Mutating a nanobody against a phage tail assembly chaperone

The surface covered by this nanobody combined greasy helical patches, acidic side chains and an exposed stretch of backbone near the N-terminus. It belonged to a phage tail assembly chaperone protein (E, or 41 or 14) from Pseudomonadota. All structures and binding effects here were inferred by computation, not observed.

Target: MNNNDMPTIELDYPIIRGTGDKAKEIKEFTLRRPMGGDLRGQSLIDISMAKVDALAVVLPRISNPVIHEHEVKNMDAADLMDVGLTIASFFTKAKHQLQAETAAIPTV

Starting nanobody: QVQLQESGGGLVQAGGSLRLSCAASGSISNILYMGWYRQAPGKQREFVAISGVLADFYAGSVKGRFTISRDNAKNTVYLQMNSLEPEDTAVYYCNVKTRHGKYWGQGTQVTVSA

Predicted complex (target, then binder):
């Protein structure tokens, strides 16, 4: 996978791993393009709407460093929204990344 | 590096309208989403609207009054603000996400007088 195609999530609220003197802070991670297996069992719309249960399944599969399920469930809502919107950017084919796709925005 | 140029803020009477613009320029065209946040004095920054790939999202307080739109050829996002109320008074910040990070504008003041 081309590293230039791996979007970065910069966390507004870093994840703290470990305890004591050697606790680590995760301030950012990258996402690789998900494959069908990474998305198995999850709705693309749920991921795009930043549904926590869907992100908790998908994010551990595609993040570097790996972001664990319990960390996703404790992630700040603003960071979850950033993740969901960023993953959704993978759901369009290259030929559909033109202006025409944005004109077809669903009515809510 | 991405540079954001916001415009369209100002003073308006309650019930009025403003249209904010934010043009992204610089070394990249891979914009993943664009949107708007705002911060009133003494309050936390709050989400206003985001134009995503599959849908647009609005804060409940602005839904039905504000409309986000995007011109991908110009890498520009707009916020049409109608039926403005004094509680909409805030500095409005453009937010742009690329593959390399998030970028924030310097903000544009919107003041709605009673």
């Amino acid at each position: 996978m081309n590293n230039n195609d791996m979007p970065t999530i910069e966390l507004d609220y870093p994840i703290i791993r470990g305890t004591g003197d050697k606790a680590k802070e995760i301030k950012e991670f990258t996402l690789r393009r998900p494959m069908g297996g990474d998305l198995r069992g999850q709705s693309l719309i749920d991921i795009s709407m930043a549904k926590v249960d869907a992100l908790a399944v998908v994010l551990p599969r595609i993040s570097n460093p790996v972001i664990h399920e319990h960390e996703v469930k404790n992630m700040d809502a603003a960071d979850l929204m950033d993740v969901g919107l960023t993953i959704a950017s993978f759901f369009t084919k290259a030929k559909h990344q033109l202006q025409a796709e944005t004109a077809a925005i669903p009515t809510v | 590096q991405v540079q954001l140029q916001e415009s369209g803020g100002g003073l308006v009477q309650a019930g009025g309208s403003l249209r904010l613009s934010c043009a992204a320029s610089g070394s990249i065209s891979n914009i993943l989403y664009m949107g708007w946040y705002r911060q009133a004095p003494g309050k936390q920054r709050e989400f206003v609207a985001i134009s995503g790939v599959l849908a647009d999202f609005y804060a409940g307080s602005v839904k039905g009054r504000f409309t986000i739109s995007r011109d991908n050829a110009k890498n520009t996002v707009y916020l049409q603000m109608n039926s403005l109320e004094p509680e909409d008074t805030a500095v409005y910040y453009c937010n742009v996400k690329t593959r390399h990070g998030k970028y924030w504008g310097q903000g544009t003041q919107v003041t709605v007088s009673a």

Numbering runs sequentially along each chain, not by an antibody scheme. The binder's CDR1 and CDR2 loops lay against the target's helices, around M49, L85 and S89, while CDR3 followed target D5 to D12 and reached D82. Each candidate was made from, and compared with, the parent sequence, meaning the best design so far.

1. All told, the G101->S variant, altered in CDR3, was predicted to bind more strongly. Serine only grazed target E10, as glycine had, but binder K102 gained a hydrogen bond to the E10 backbone. Serine may have steadied the loop by being less flexible. This became the parent sequence.

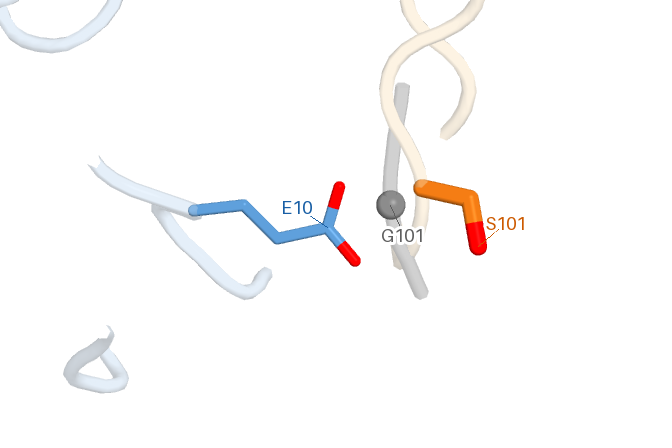
G101->S near target E10, with the old side chain gray, the new one orange and target residues blue, as in all close-ups. Each close-up shows one of several predicted models, with close polar atoms joined by dashes; only those that persist from model to model count as bonds in the text.

2. V53->L and D56->T in CDR2, with T98->I and R99->L in CDR3, seemed not to matter for predicted binding. Binder L99 lost arginine's hydrogen bond to target D5 but still lay against D5 and P7 and paired backbones with T8. L53 moved from target T92 to S89 and Q97, while positions 56 and 98 made no lasting contact. The parent sequence stayed.

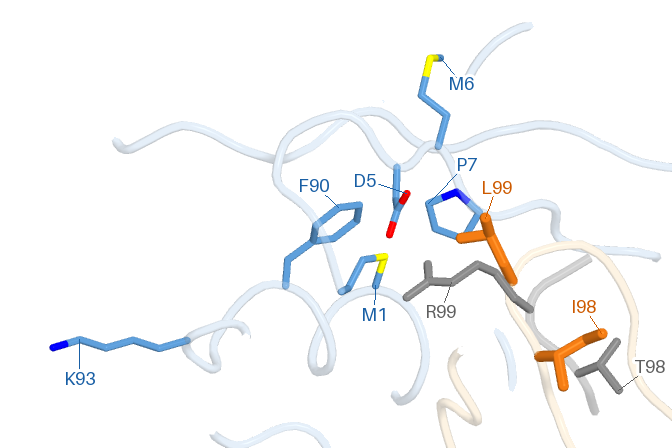
R99->L and T98->I, with target D5, M6 and P7.

3. L32->Y and Y33->L in CDR1, with I50->L and L54->V in CDR2, likely disfavored complex formation severely. No reliable pose emerged, and the candidate was dropped. Leucine could not supply binder Y33's hydrogen bond to target D82, but any of the mutations might have contributed.

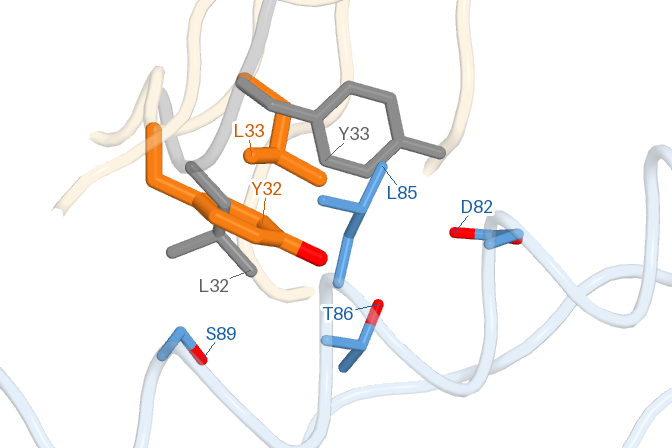
L32->Y and Y33->L overlaid on the parent's pose, with target D82, L85 and S89.

4. Through Y33->K in CDR1 and K102->Y in CDR3, predicted affinity fell. Binder K33 formed a salt bridge with target D82, but Y102 gave up lysine's bridges to D12, D79 and D82. The pose moved, weakening hydrophobic coverage of target M81 and L85. The new bridge apparently could not offset these losses, and the parent sequence stayed.

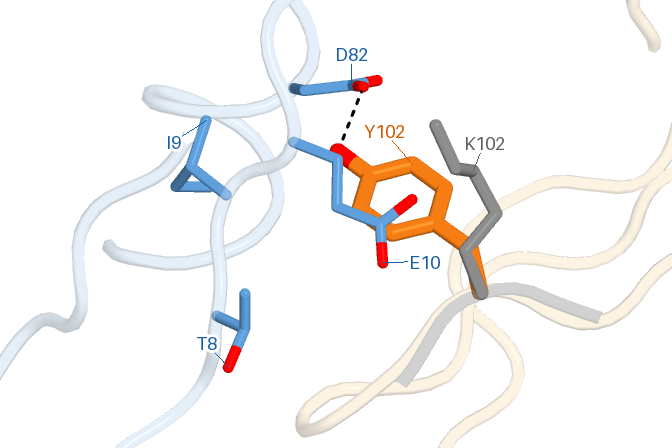
K102->Y with target I9, E10 and D82, the old binder overlaid on the new pose.

5. The variant with Y33->V, F57->D and K102->H, one mutation in each CDR, was predicted to bind far more weakly. It had no dependable pose and was discarded. Aspartate plausibly suited target M49 and L85 poorly compared with phenylalanine, though the other mutations also removed groups that had bonded to the target's acidic residues.

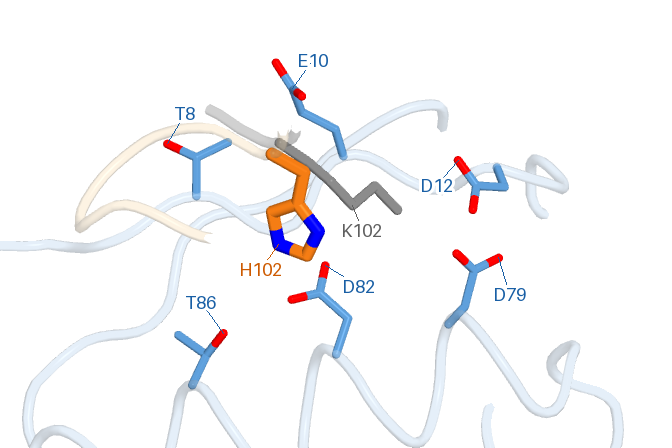
K102->H overlaid on the parent's pose, with target D12, D79 and D82.

6. K97->N and H100->Q in CDR3 seemed to hurt predicted binding badly, and were not kept. The complex could not be placed reliably. Binder K97 had linked target D82, T86 and the T8 backbone, a role for which asparagine was probably too short and lacked the charge. H100 had bonded to the target's M6 backbone.

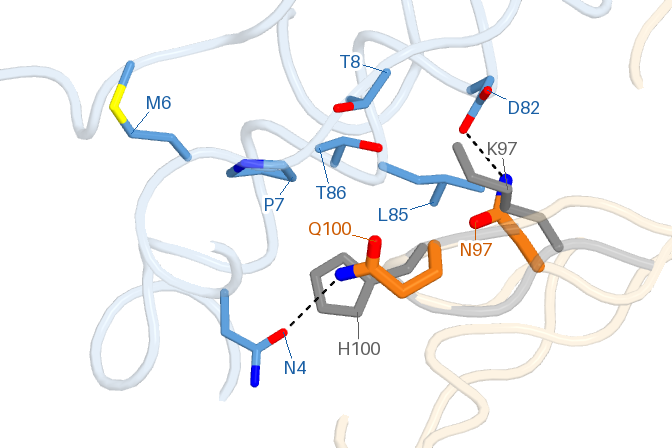
K97->N and H100->Q, with target M6, T8, D82 and T86.

7. Y33->W in CDR1, I50->V and L54->E in CDR2, and K102->R in CDR3 likely disfavored complex formation. Binder R102 kept the salt bridges but lost the hydrogen bonds to target E10. W33 covered target D82 without bonding to it, V50 still met L85, and E54 placed a charge beside T92. No single cause could be isolated, and the parent sequence stayed.

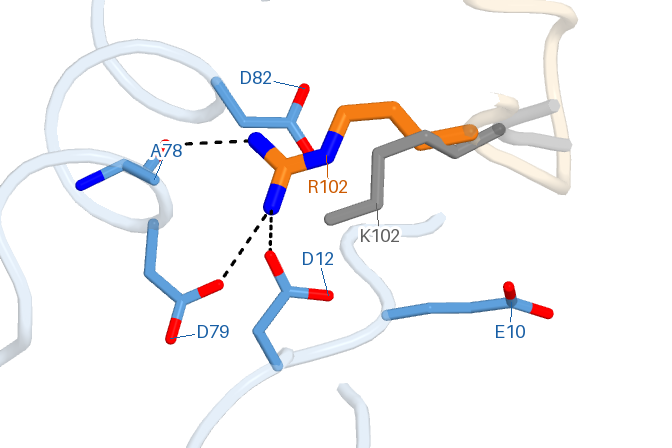
K102->R, with target E10, D12, D79 and D82.

8. With L32->I in CDR1 and I50->F in CDR2, modelled affinity rose. In a shifted pose, binder I32 touched target L85 and T86 as well as S89, while F50 reached M81 as well as L85. Broader nonpolar coverage of this helix probably helped. Both mutations entered the parent sequence.

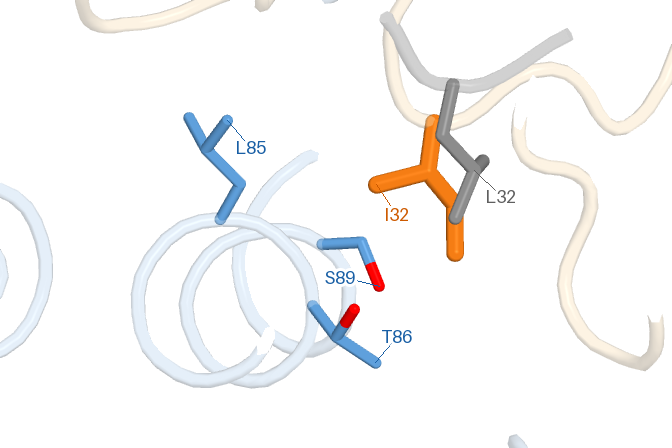
L32->I, with target L85, T86 and S89.

9. The variant with G52->T in CDR2 and R99->K, S101->Y and K102->G in CDR3 was predicted to bind much more weakly. Binder G102 kept a backbone bond to target E10 but could not form salt bridges with D12 or D82, a plausible cost. K99 still paired with target D5, while T52 and Y101 hardly engaged the target. The candidate was set aside.

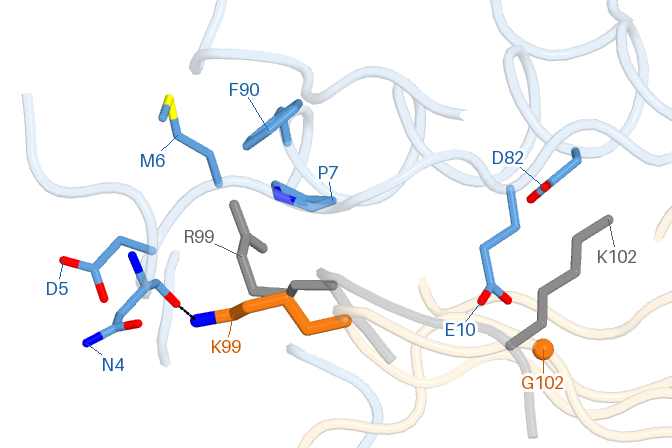
R99->K and K102->G, with target D5, P7, E10 and D82.

10. V53->I and A55->V in CDR2 seemed to help predicted binding. Their smaller predecessors had only skimmed the target, whereas I53 rested on target T92 and V55 on M49. Slightly larger hydrophobic side chains may have closed gaps as the pose adjusted. Both were carried forward.

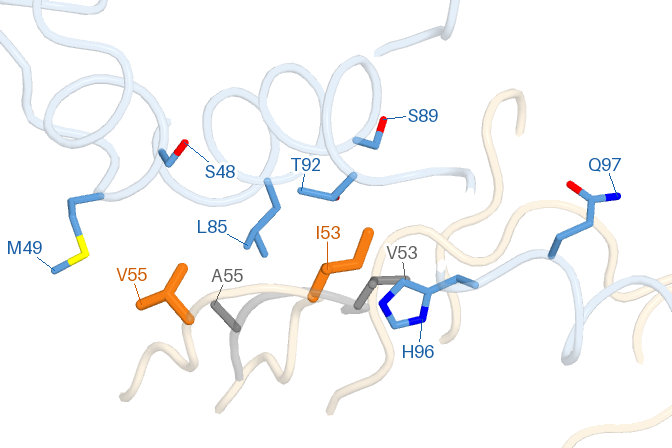
V53->I and A55->V, with target M49 and T92.

11. N30->F and Y33->W in CDR1, F50->I in CDR2 and R99->T in CDR3 likely favored complex formation. Binder F30 reached target M1, where asparagine had made no stable contact, and T99 traded bonds to D5 for contact with M1. I50 still covered target M81 and L85. Unlike in candidate 7, W33 hydrogen-bonded to D82, suggesting that its fit depended on its neighbors. The whole set joined the parent sequence.

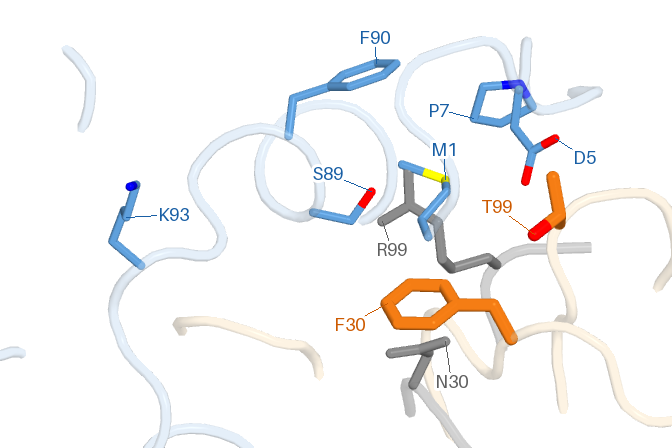
R99->T and N30->F, with target M1, D5 and P7.

12. Through I32->L in CDR1 and I53->T in CDR2, expected affinity fell. Binder L32 touched target M1 instead of P7 and T86, while T53 still met S89 with a smaller, more polar side chain. Either could have loosened the fit, and neither was kept.

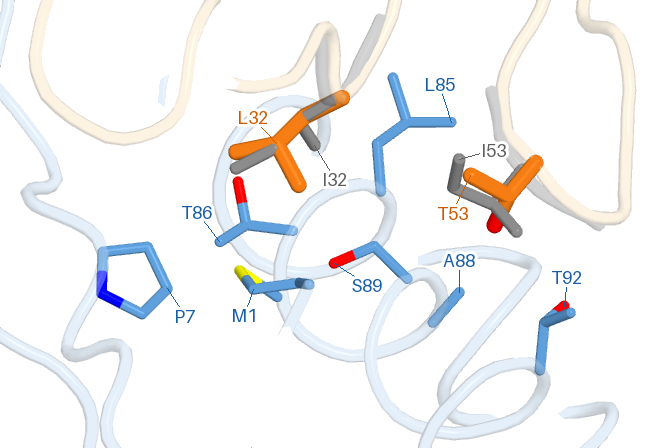
I32->L and I53->T, with target M1, P7, T86 and S89.

13. The I32->P variant, altered in CDR1, was predicted to bind far more weakly. Proline lost isoleucine's contacts with target P7 and T86 and only brushed M1 and S89. Its ring may also have distorted the loop, since the pose changed. Isoleucine stayed.

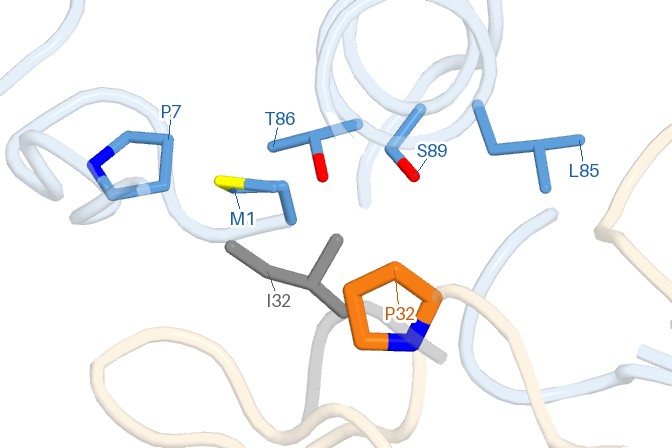
I32->P, with target P7, T86 and S89.

14. F30->I in CDR1 seemed to hurt predicted binding. Phenylalanine had lain against target M1, whereas isoleucine only grazed L98 in an altered pose. Hydrophobicity alone was apparently not enough without the ring's reach, and phenylalanine stayed.

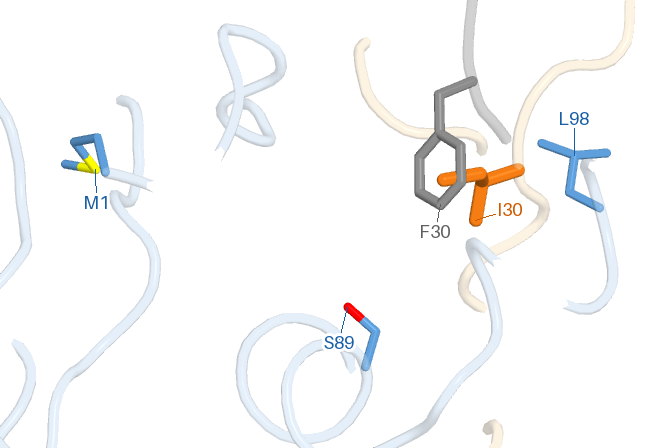
F30->I, with target M1 and L98.

15. I53->L in CDR2, with T99->L and S101->H in CDR3, likely favored complex formation. Binder L53 added target T92 to its S89 contact, L99 added D5, and H101 hydrogen-bonded to E10, which serine had scarcely reached. Both leucines had appeared in candidate 2 without a net gain, so the histidine or the changed surroundings may have mattered. This became the parent sequence.

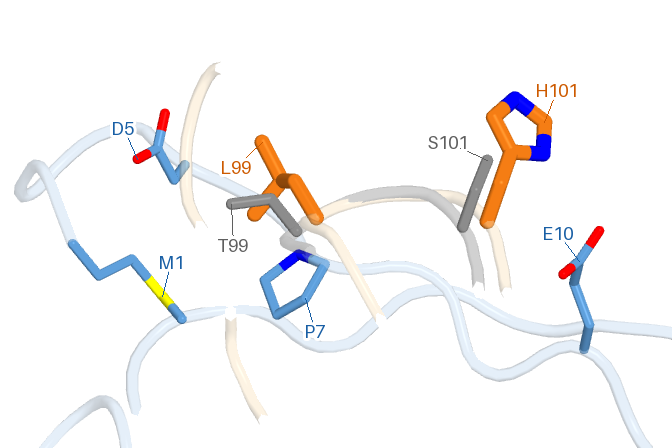
T99->L and S101->H, with target M1, D5, P7 and E10.

16. With K97->N alone in CDR3, computed affinity fell steeply. No credible pose remained. This showed that the mutation could produce an outcome like candidate 6 by itself, probably by removing lysine's salt bridge to target D82 and its bond to the T8 backbone. Lysine stayed.

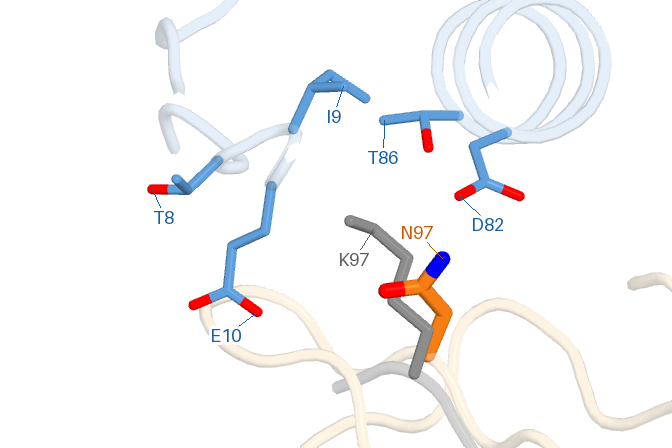
K97->N, with target T8, D82 and T86.

17. The variant with F30->W in CDR1 and K102->D in CDR3 was predicted to bind far more weakly. It gave no trustworthy pose and was dropped. Aspartate put a negative charge where lysine had paired with target D12, which suggested repulsion, although tryptophan might also have fitted poorly beside target M1.

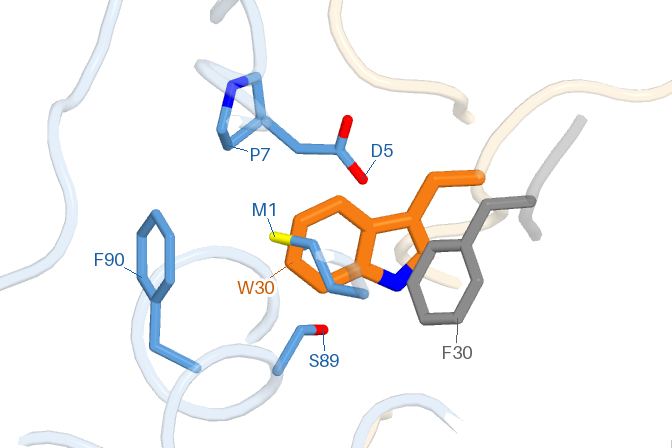
F30->W overlaid on the parent's pose, with target M1, P7 and S89.

Candidate 15 was the best overall, with a confidently modelled interface and far better predicted binding than the starting nanobody.

Final nanobody: QVQLQESGGGLVQAGGSLRLSCAASGSISFIIWMGWYRQAPGKQREFVAISGLLVDFYAGSVKGRFTISRDNAKNTVYLQMNSLEPEDTAVYYCNVKTLHHKYWGQGTQVTVSA

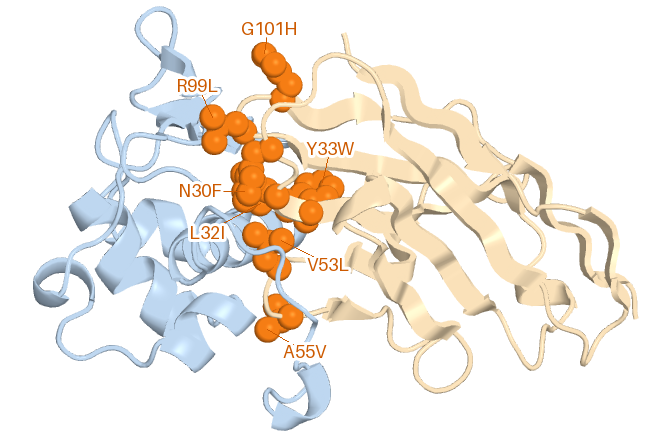
The final complex, with the target pale blue, the binder pale orange and side chains that differ from the start as orange spheres.

Against the target's acidic residues, the predictions favored lysine at binder position 97 for D82 and at 102 for D12. Evidence was direct for K97 and less so for K102, whose replacements all fared worse but always accompanied other mutations. Hydrogen bonds from binder W33 to target D82 and from H101 to E10 completed this polar network. Binder position 99 paired backbones with target T8 and needed no charge.

Elsewhere, the predictions favored well-fitted hydrophobic side chains: binder F30 on target M1, I32 on T86, and I50, L53, L54, V55 and F57 across the helical face containing M49, M81, L85 and F91. They argued against asparagine at 97, proline at 32 and isoleucine at 30 and, less certainly, against acidic residues at 54, 57 or 102.